Interviewer: The target is ribosomal RNA large subunit methyltransferase H from Bacillota: MKFKVFAVGDKIEKFYLEAIKEYEKRLSRYCDIKLIHIKKEEQLQSKLRSNSFVIAVSTTEQPISSEDLASKIDNWALTGSSDVSIVIGGNDFPHHDIVTLSQMEMDVGLKTTILFEQVYRAYRIINNHPYHK

The starting antibody Fv is: VH: EVQLQESGPSLVKPSQTLSLTCSVTGDSISSGGWSWIRKFPGNKLEYMGYISSTGRTRYHPSLKSRISITRDTSKNQYYLQLNSVTTEDTATYYCAREAVAYWGQGTSVTVSS VL: DIVLTQSPATLSVTPGDSVSLSCRASQSIHMYLHWYQQKSHESPRLLIKYANMLMSGIPSRFSGSGSGTDFTLSINSVETEDFGMYFCQQTNKTPFTFGGGTKLEIK

Structure prediction before any mutation:
């Protein structure tokens, strides 16, 4: 599995980047995941490959549980979607599914940090490794 | 290019075990996941199960008690075993890369006395 | 289990006609719907992934649309090589399931 996490916003604070890097390191045993920072939304279209599988992170749907996110990730692996784009902070772009982590508005850096932690938690659930309670 | 080739018996007696092999060329079976799918007479398709790149398996609930999917990474092959077959297991069996991607040519299996 | 209902069961057309094939799901599968073509004596070929993603090497006359429960495969100006069986598949929830198929045949 490869994840491209597009974080759309002017700035990501250093302490969020440090947290994201830690989860990226822990995730390296399960998947290839990377953060792509997009300062302006108009640049997003050129960075999203046409004909790619795109997930939007939004505040508009019911929040997903950690168990349901793990199930989604596992099903993406089973369906040959070895390259998944996840977009945080964009407003108007093509996507195939929506995931709501929280209905609360948050800084893009915090929301991105939560996503990385939840992807790590999902892989702990999928593999029956200690972490999730 | 990835190529998948099914092999095994074309005739199996009821109550026996059906054993099929999928030989993979053009890619390592450790790099992705691999599926078995069957097509019954009358064009009904059934997704049977999957083995992941790490060796983790997932099976159709109706088959869980009698199906086994295993692999041999040194031979670049993965296998289907279906125990206690009946005439209702007569089908064309396909191996496939992932659940939706590339399918093999299929092998016809008849279960009959 | 999620049931996929394809209609019509058989569609008879003349080459050059434009056609639409329907797949309906028993519950929402969002966009986790895939389309296959199977010609006589061949293995299934993936045409469209995730409702609308045309696979590499598939002619642009094929397109897919829909989300939720109602999905359509469209073929603009059918060619003689397009005749055969068409299946939809869902991968929203296990067990993954297929539709019963639509036979596209020459009139």
């Amino acid at each position: 599995m490869k994840f491209k996490v597009f974080a759309v916003g002017d700035k990501i604070e250093k302490f969020y980047l440090e947290a994201i890097k830690e989860y990226e390191k822990r995730l390296s045993r399960y998947c290839d995941i990377k953060l792509i920072h997009i300062k302006k939304e108009e640049q997003l279209q050129s960075k999203l490959r046409s004909n790619s599988f795109v997930i939007a992170v939004s505040t508009t749907e019911q929040p997903i549980s950690s168990e349901d996110l793990a199930s989604k990730i596992d099903n993406w692996a089973l369906t040959g979607s070895s390259d998944v784009s996840i977009v945080i902070g964009g407003n108007d772009f093509p996507h195939h599914d929506i995931v709501t982590l929280s209905q609360m508005e948050m800084d893009v850096g915090l929301k991105t940090t939560i996503l990385f932690e939840q992807v790590y938690r999902a892989y702990r659930i999928i593999n029956n490794h200690p972490y999730h309670k | 290019e990835v190529q998948l080739q099914e092999s095994g018996p074309s005739l199996v007696k009821p109550s026996q075990t059906l054993s099929l092999t999928c030989s993979v060329t053009g890619d390592s079976i450790s790099s992705g996941g691999w599926s078995w799918i069957r097509k019954f007479p009358g064009n009904k398709l059934e997704y049977m199960g999957y083995i992941s790149s790490t060796g983790r398996t997932r099976y159709h609930p109706s088959l869980k008690s009698r199906i086994s999917i295993t692999r041999d990474t040194s031979k670049n092959q993965y296998y289907l075993q279906l125990n206690s077959v009946t005439t209702e297991d007569t089908a064309t069996y396909y191996c496939a890369r992932e659940a939706v991607a590339y399918w093999g040519q299929g092998t016809s299996v008849t279960v009959s006395s | 289990d999620i049931v996929l209902t394809q209609s019509p069961a058989t569609l008879s057309v003349t080459p050059g006609d434009s056609v639409s094939l329907s797949c309906r799901a028993s519950q929402s599968i969002h966009m986790y719907l895939h389309w296959y073509q199977q010609k006589s004596h061949e293995s299934p070929r993936l045409l469209i992934k995730y409702a609308n993603m045309l696979m590499s090497g598939i002619p642009s006359r094929f397109s897919g649309s829909g989300s939720g429960t109602d999905f359509t495969l469209s073929i603009n100006s059918v060619e003689t090589e397009d005749f055969g069986m068409y299946f939809c598949q869902q991968t929203n929830k296990t067990p993954f399931t297929f539709g019963g198929g639509t036979k596209l045949e020459i009139k």

How does it sit?

Designer: Numbering is sequential along each chain; H: and L: mark the antibody's heavy and light chains, and unprefixed residues are the target's. Structures and binding outcomes here are all computed, with no experiment behind them.

Both chains grip the helical stretch from Asp74 to Thr79. H:Arg56 and H:Arg58 form salt bridges with Asp74, while H:Tyr50 and L:Phe96 lie against Leu78. L:Tyr32 and L:Tyr50 rest on Phe53, the former hydrogen-bonding to Trp76 and Asp97, the latter to Thr79 and Ser81.

Interviewer: What does the first round's replacement, H:p.Ala101Glu in CDR-H3, do?

Designer: Predicted affinity increases, making this the working design. Neither side chain holds a target contact. H:Tyr50 gains a hydrogen bond to Asp74 and L:Asn92 loses one to Asn75, so any benefit seems indirect.

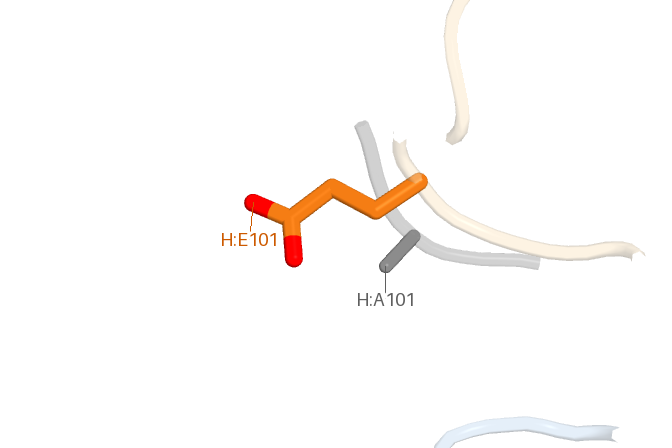
H:p.Ala101Glu, old side chain gray and new orange, with no target residue (otherwise blue) near enough to draw. Only one of the repeated predictions is pictured each time, with dashes for its possible hydrogen bonds; only those that persist from model to model count as bonds in the text.

Interviewer: And H:p.Gly33Phe, L:p.Met55Glu and L:p.Asn92Leu together?

Designer: The calculation disfavors them. In CDR-H1, H:Phe33 reaches Ala77 and Leu78, where glycine offered nothing. L:Leu92 only grazes Lys72 and Asn75, as asparagine did, and L:55 stays out of contact. These contacts don't explain the decline.

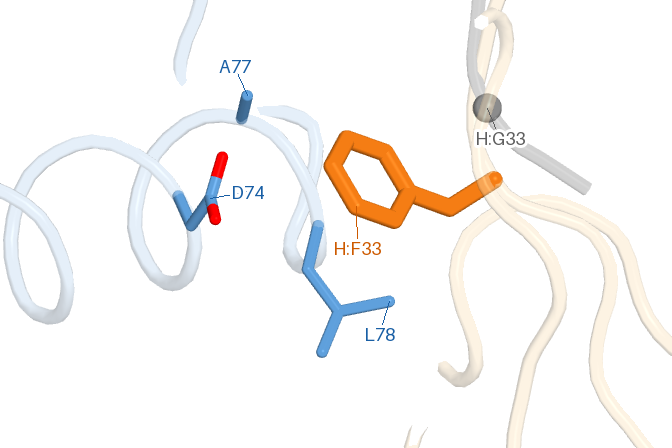
H:p.Gly33Phe beside Asp74, Ala77 and Leu78.

Interviewer: What about H:p.Ala99Glu, L:p.Tyr32Phe and L:p.Tyr50Leu?

Designer: Predicted affinity decreases sharply, and no reliable pose emerges. Both tyrosines lose their hydrogen-bonding hydroxyls, while a charge arrives where H:Ala99's backbone bonds to Leu78. Any of these could be responsible.

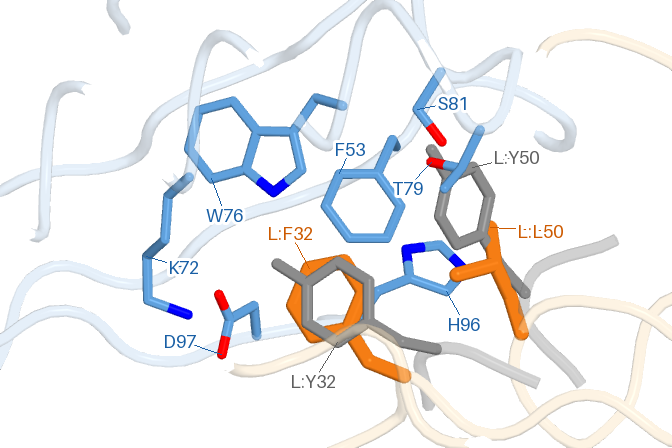
L:p.Tyr32Phe and L:p.Tyr50Leu with Phe53, Trp76, Thr79, Ser81 and Asp97.

Interviewer: Suppose the round has only H:p.Gly33Phe and L:p.Asn92Leu?

Designer: The pair is predicted to bind more weakly, although H:Phe33 again meets Ala77 and Leu78 and L:Leu92 makes a backbone hydrogen bond to Asn75. So a decline occurs without L:Glu55, but either remaining replacement could cause it.

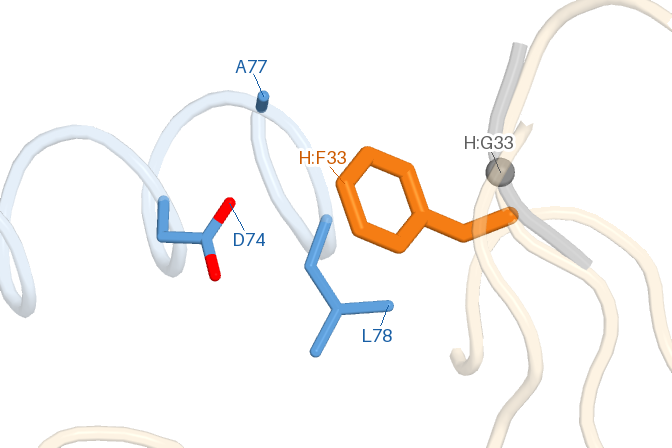
H:p.Gly33Phe near Asp74, Ala77 and Leu78.

Interviewer: And H:p.Gly33Phe with L:p.Thr91Val?

Designer: This pairing is favored by the calculation and becomes the working design. H:Phe33 covers Ala77 and Leu78. In CDR-L3, valine keeps threonine's branched shape and contact with Thr79, and adds a backbone bond to Asn75. L:His34 and L:Tyr50 gain bonds to Thr79's backbone, though H:Tyr50 releases Asp74. The phenylalanine is evidently tolerated, which casts suspicion on L:Leu92 earlier, perhaps too greasy beside polar Lys72 and Asn75.

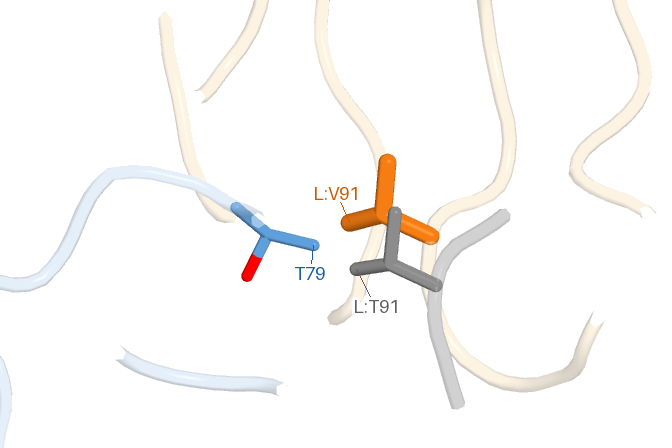
L:p.Thr91Val next to Thr79.

Interviewer: How do L:p.Met31Gln and L:p.Tyr50Asn fare?

Designer: The variant is predicted to bind much more weakly. L:Gln31 lies against His96 as methionine did. L:Asn50 keeps Phe53 and a hydrogen bond to Ser81, but loses tyrosine's hold on Thr79, making it the likelier cause.

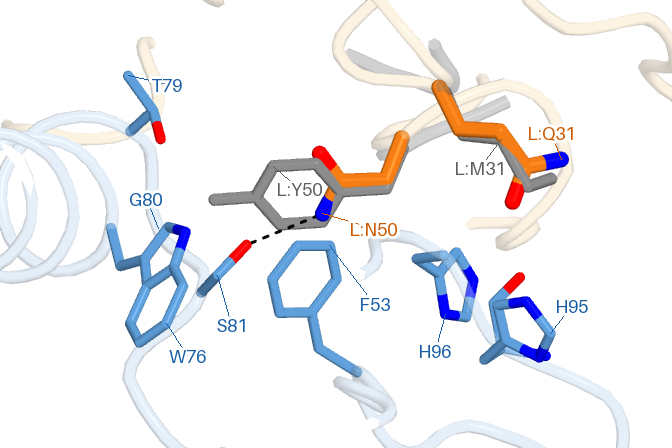
L:p.Tyr50Asn and L:p.Met31Gln with Phe53, Thr79, Ser81 and His96.

Interviewer: What does L:p.Tyr50Thr do alone?

Designer: Predicted affinity decreases steeply. Threonine touches only Phe53, giving up Thr79 and Ser81, and its CDR-L2 neighbors lose contacts too. A hydroxyl alone seems insufficient: this position probably needs the ring's breadth and reach.

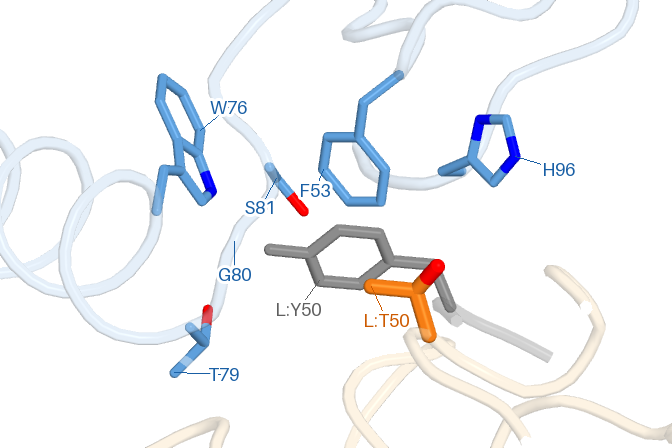
L:p.Tyr50Thr with Phe53, Thr79 and Ser81.

Interviewer: Next, H:p.Glu98Asn, L:p.Met53Ile and L:p.Thr94Leu?

Designer: This variant is predicted to bind more tightly and becomes the working design. L:Ile53 keeps methionine's contacts with Asn51, Phe53 and His96, dropping Ser52. H:Asn98 skims the helix end much as glutamate did, L:94 has no lasting contact either way, and H:Val100 regains Thr79. A stiffer hydrophobic side chain or the removed charge might help, but neither is isolated.

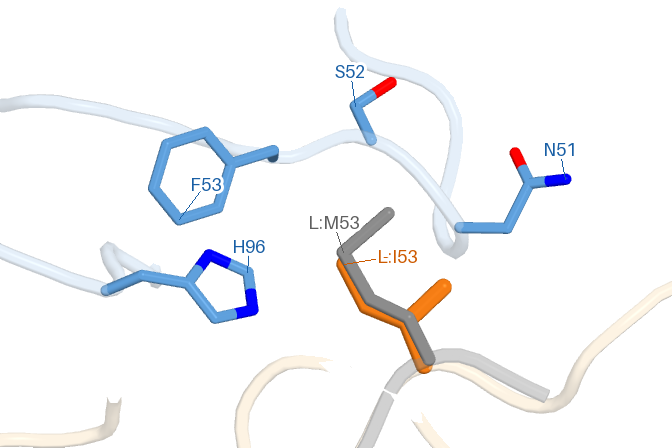
L:p.Met53Ile among Asn51, Ser52, Phe53 and His96.

Interviewer: Then L:p.Tyr32Trp with L:p.Ile53Leu?

Designer: The calculation strongly disfavors them and finds no dependable pose. Tryptophan is bulkier and lacks the hydroxyl suited to Trp76 and Asp97, while leucine reshapes the contact with Phe53. I suspect the tryptophan more, without proof.

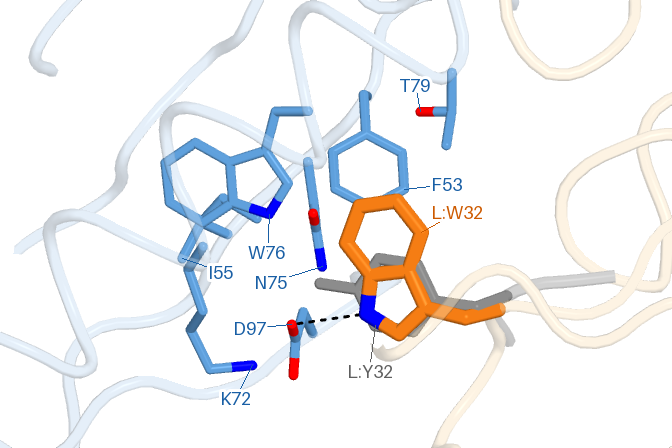
L:p.Tyr32Trp with Phe53, Trp76 and Asp97.

Interviewer: What comes of H:p.Gly32Gln, H:p.Thr54Asn and H:p.Glu101Asp?

Designer: Predicted affinity is essentially unchanged, so the working design stays. In CDR-H2, H:Asn54 hydrogen-bonds to Asn127, which threonine only brushed, but H:Val100 loses Thr79. The other replacements make no lasting contact. An extra peripheral bond need not bring a net gain.

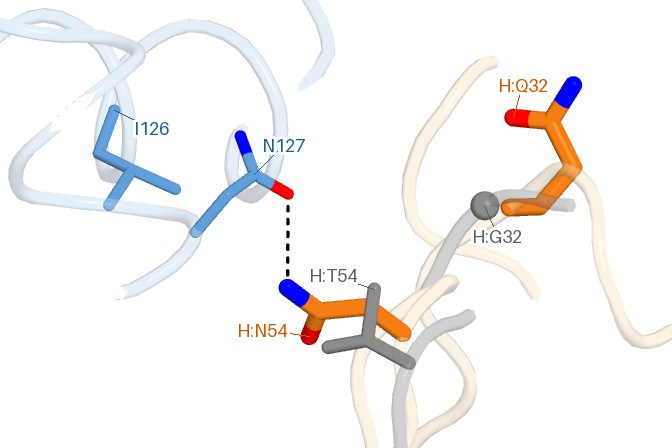
H:p.Thr54Asn and H:p.Gly32Gln with Ile126 and Asn127.

Interviewer: And H:p.Arg58Tyr, L:p.His30Gly and L:p.Met55Glu?

Designer: Predicted affinity increases, and all three enter the working design. None of the new residues holds a target contact. H:Arg58 has already lost its starting interactions, and L:His30 only grazed His96 and Asp97. L:Leu94 now settles against Leu78, which may help, though the contacts don't reveal which replacement matters.

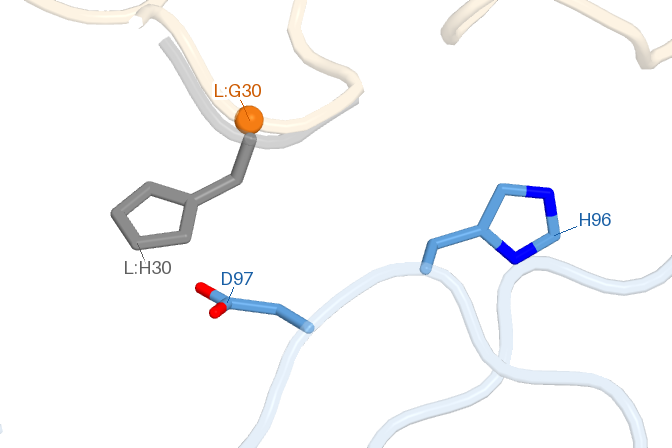
L:p.His30Gly near His96 and Asp97.

Interviewer: What happens with H:p.Tyr50Lys and L:p.Tyr32Asp?

Designer: Binding is predicted to be far weaker, with no trustworthy pose. Lysine brings charge to the hydrophobic Leu78 contact, while aspartate removes the ring against Phe53 and could repel Asp97. Either could account for it.

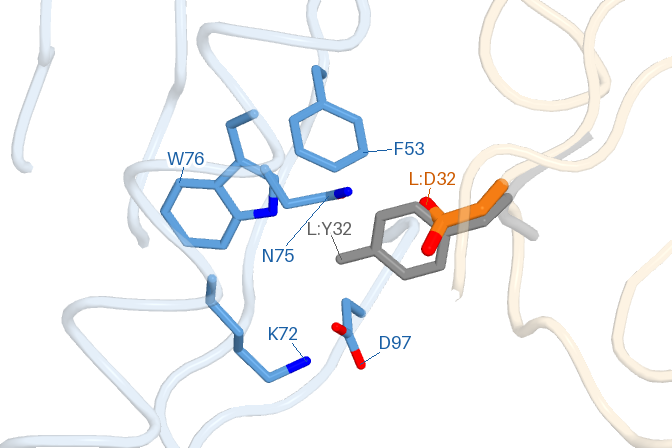
L:p.Tyr32Asp, laid onto the working design's pose, with Phe53, Trp76 and Asp97.

Interviewer: How about H:p.Gly32Asp and H:p.Trp34Arg?

Designer: The calculation is about indifferent, so neither is kept. These CDR-H1 positions have no lasting target contact before or after. That says little about folding, which losing a tryptophan could disturb.

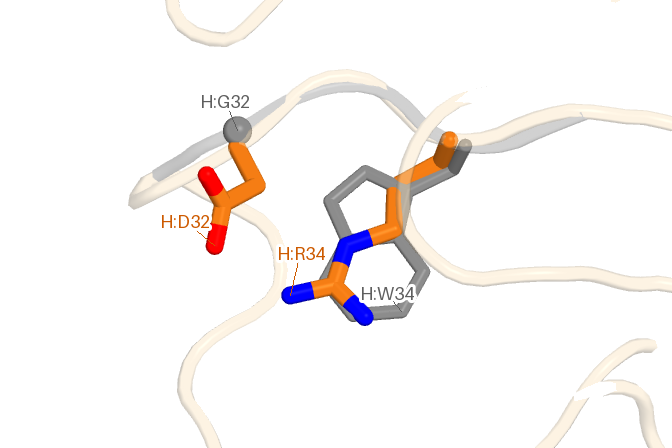
H:p.Gly32Asp and H:p.Trp34Arg, with no target residue close enough to draw.

Interviewer: And H:p.Ser30Thr, H:p.Asn98Lys and H:p.Val100Ser?

Designer: Predicted affinity holds roughly level, and the working design stands. The longer H:Lys98 rests on Gly80 and bonds to its backbone, but L:Tyr50 loses its bond to Thr79's backbone, possibly offsetting that. H:30 and H:100 hold no contact in either design.

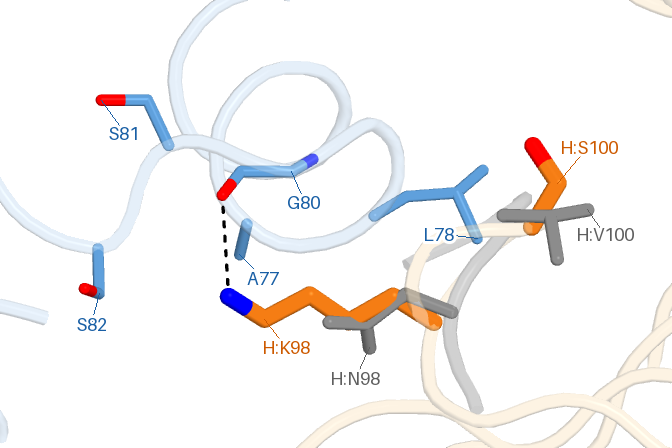
H:p.Asn98Lys and H:p.Val100Ser with Ala77, Leu78, Gly80 and Ser81.

Interviewer: Which design is best overall?

Designer: The one from round eleven, predicted to bind far more tightly than the start, with a confidently modelled interface: VH: EVQLQESGPSLVKPSQTLSLTCSVTGDSISSGFWSWIRKFPGNKLEYMGYISSTGRTYYHPSLKSRISITRDTSKNQYYLQLNSVTTEDTATYYCARNAVEYWGQGTSVTVSS VL: DIVLTQSPATLSVTPGDSVSLSCRASQSIGMYLHWYQQKSHESPRLLIKYANILESGIPSRFSGSGSGTDFTLSINSVETEDFGMYFCQQVNKLPFTFGGGTKLEIK

It carries H:p.Gly33Phe, H:p.Arg58Tyr, H:p.Glu98Asn, H:p.Ala101Glu, L:p.His30Gly, L:p.Met53Ile, L:p.Met55Glu, L:p.Thr91Val and L:p.Thr94Leu.

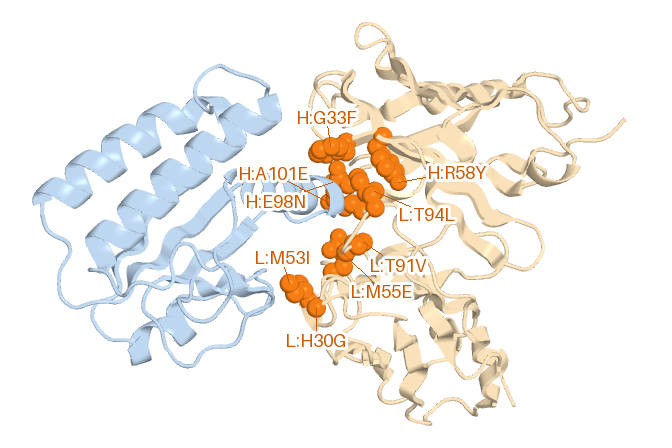
The whole final complex, target pale blue and binder pale orange, with side chains that differ from the start as orange spheres.

Interviewer: So what does this target want?

Designer: The predictions favor hydrophobic cover for Leu78, from H:Phe33, H:Tyr50, H:Ala99, L:Leu94 and L:Phe96, with L:Val91 against Thr79. Polar partners complete the grip: H:Arg56 for Asp74, L:Asn52 for His96, and L:His34 and framework L:Lys49 for the backbone of Thr79 and Gly80.

Around Phe53, they favor hydrophobic L:Ile53 and tyrosines that combine packing with hydrogen bonding: L:Tyr50 toward Thr79 and Ser81, and L:Tyr32 toward Trp76 and Asp97. Shrinking L:Tyr50 is the clearest thing to avoid. Replacing L:Tyr32, putting leucine at L:92, and adding charge at H:50 or H:99 are also disfavored, though only ever in combination with other replacements.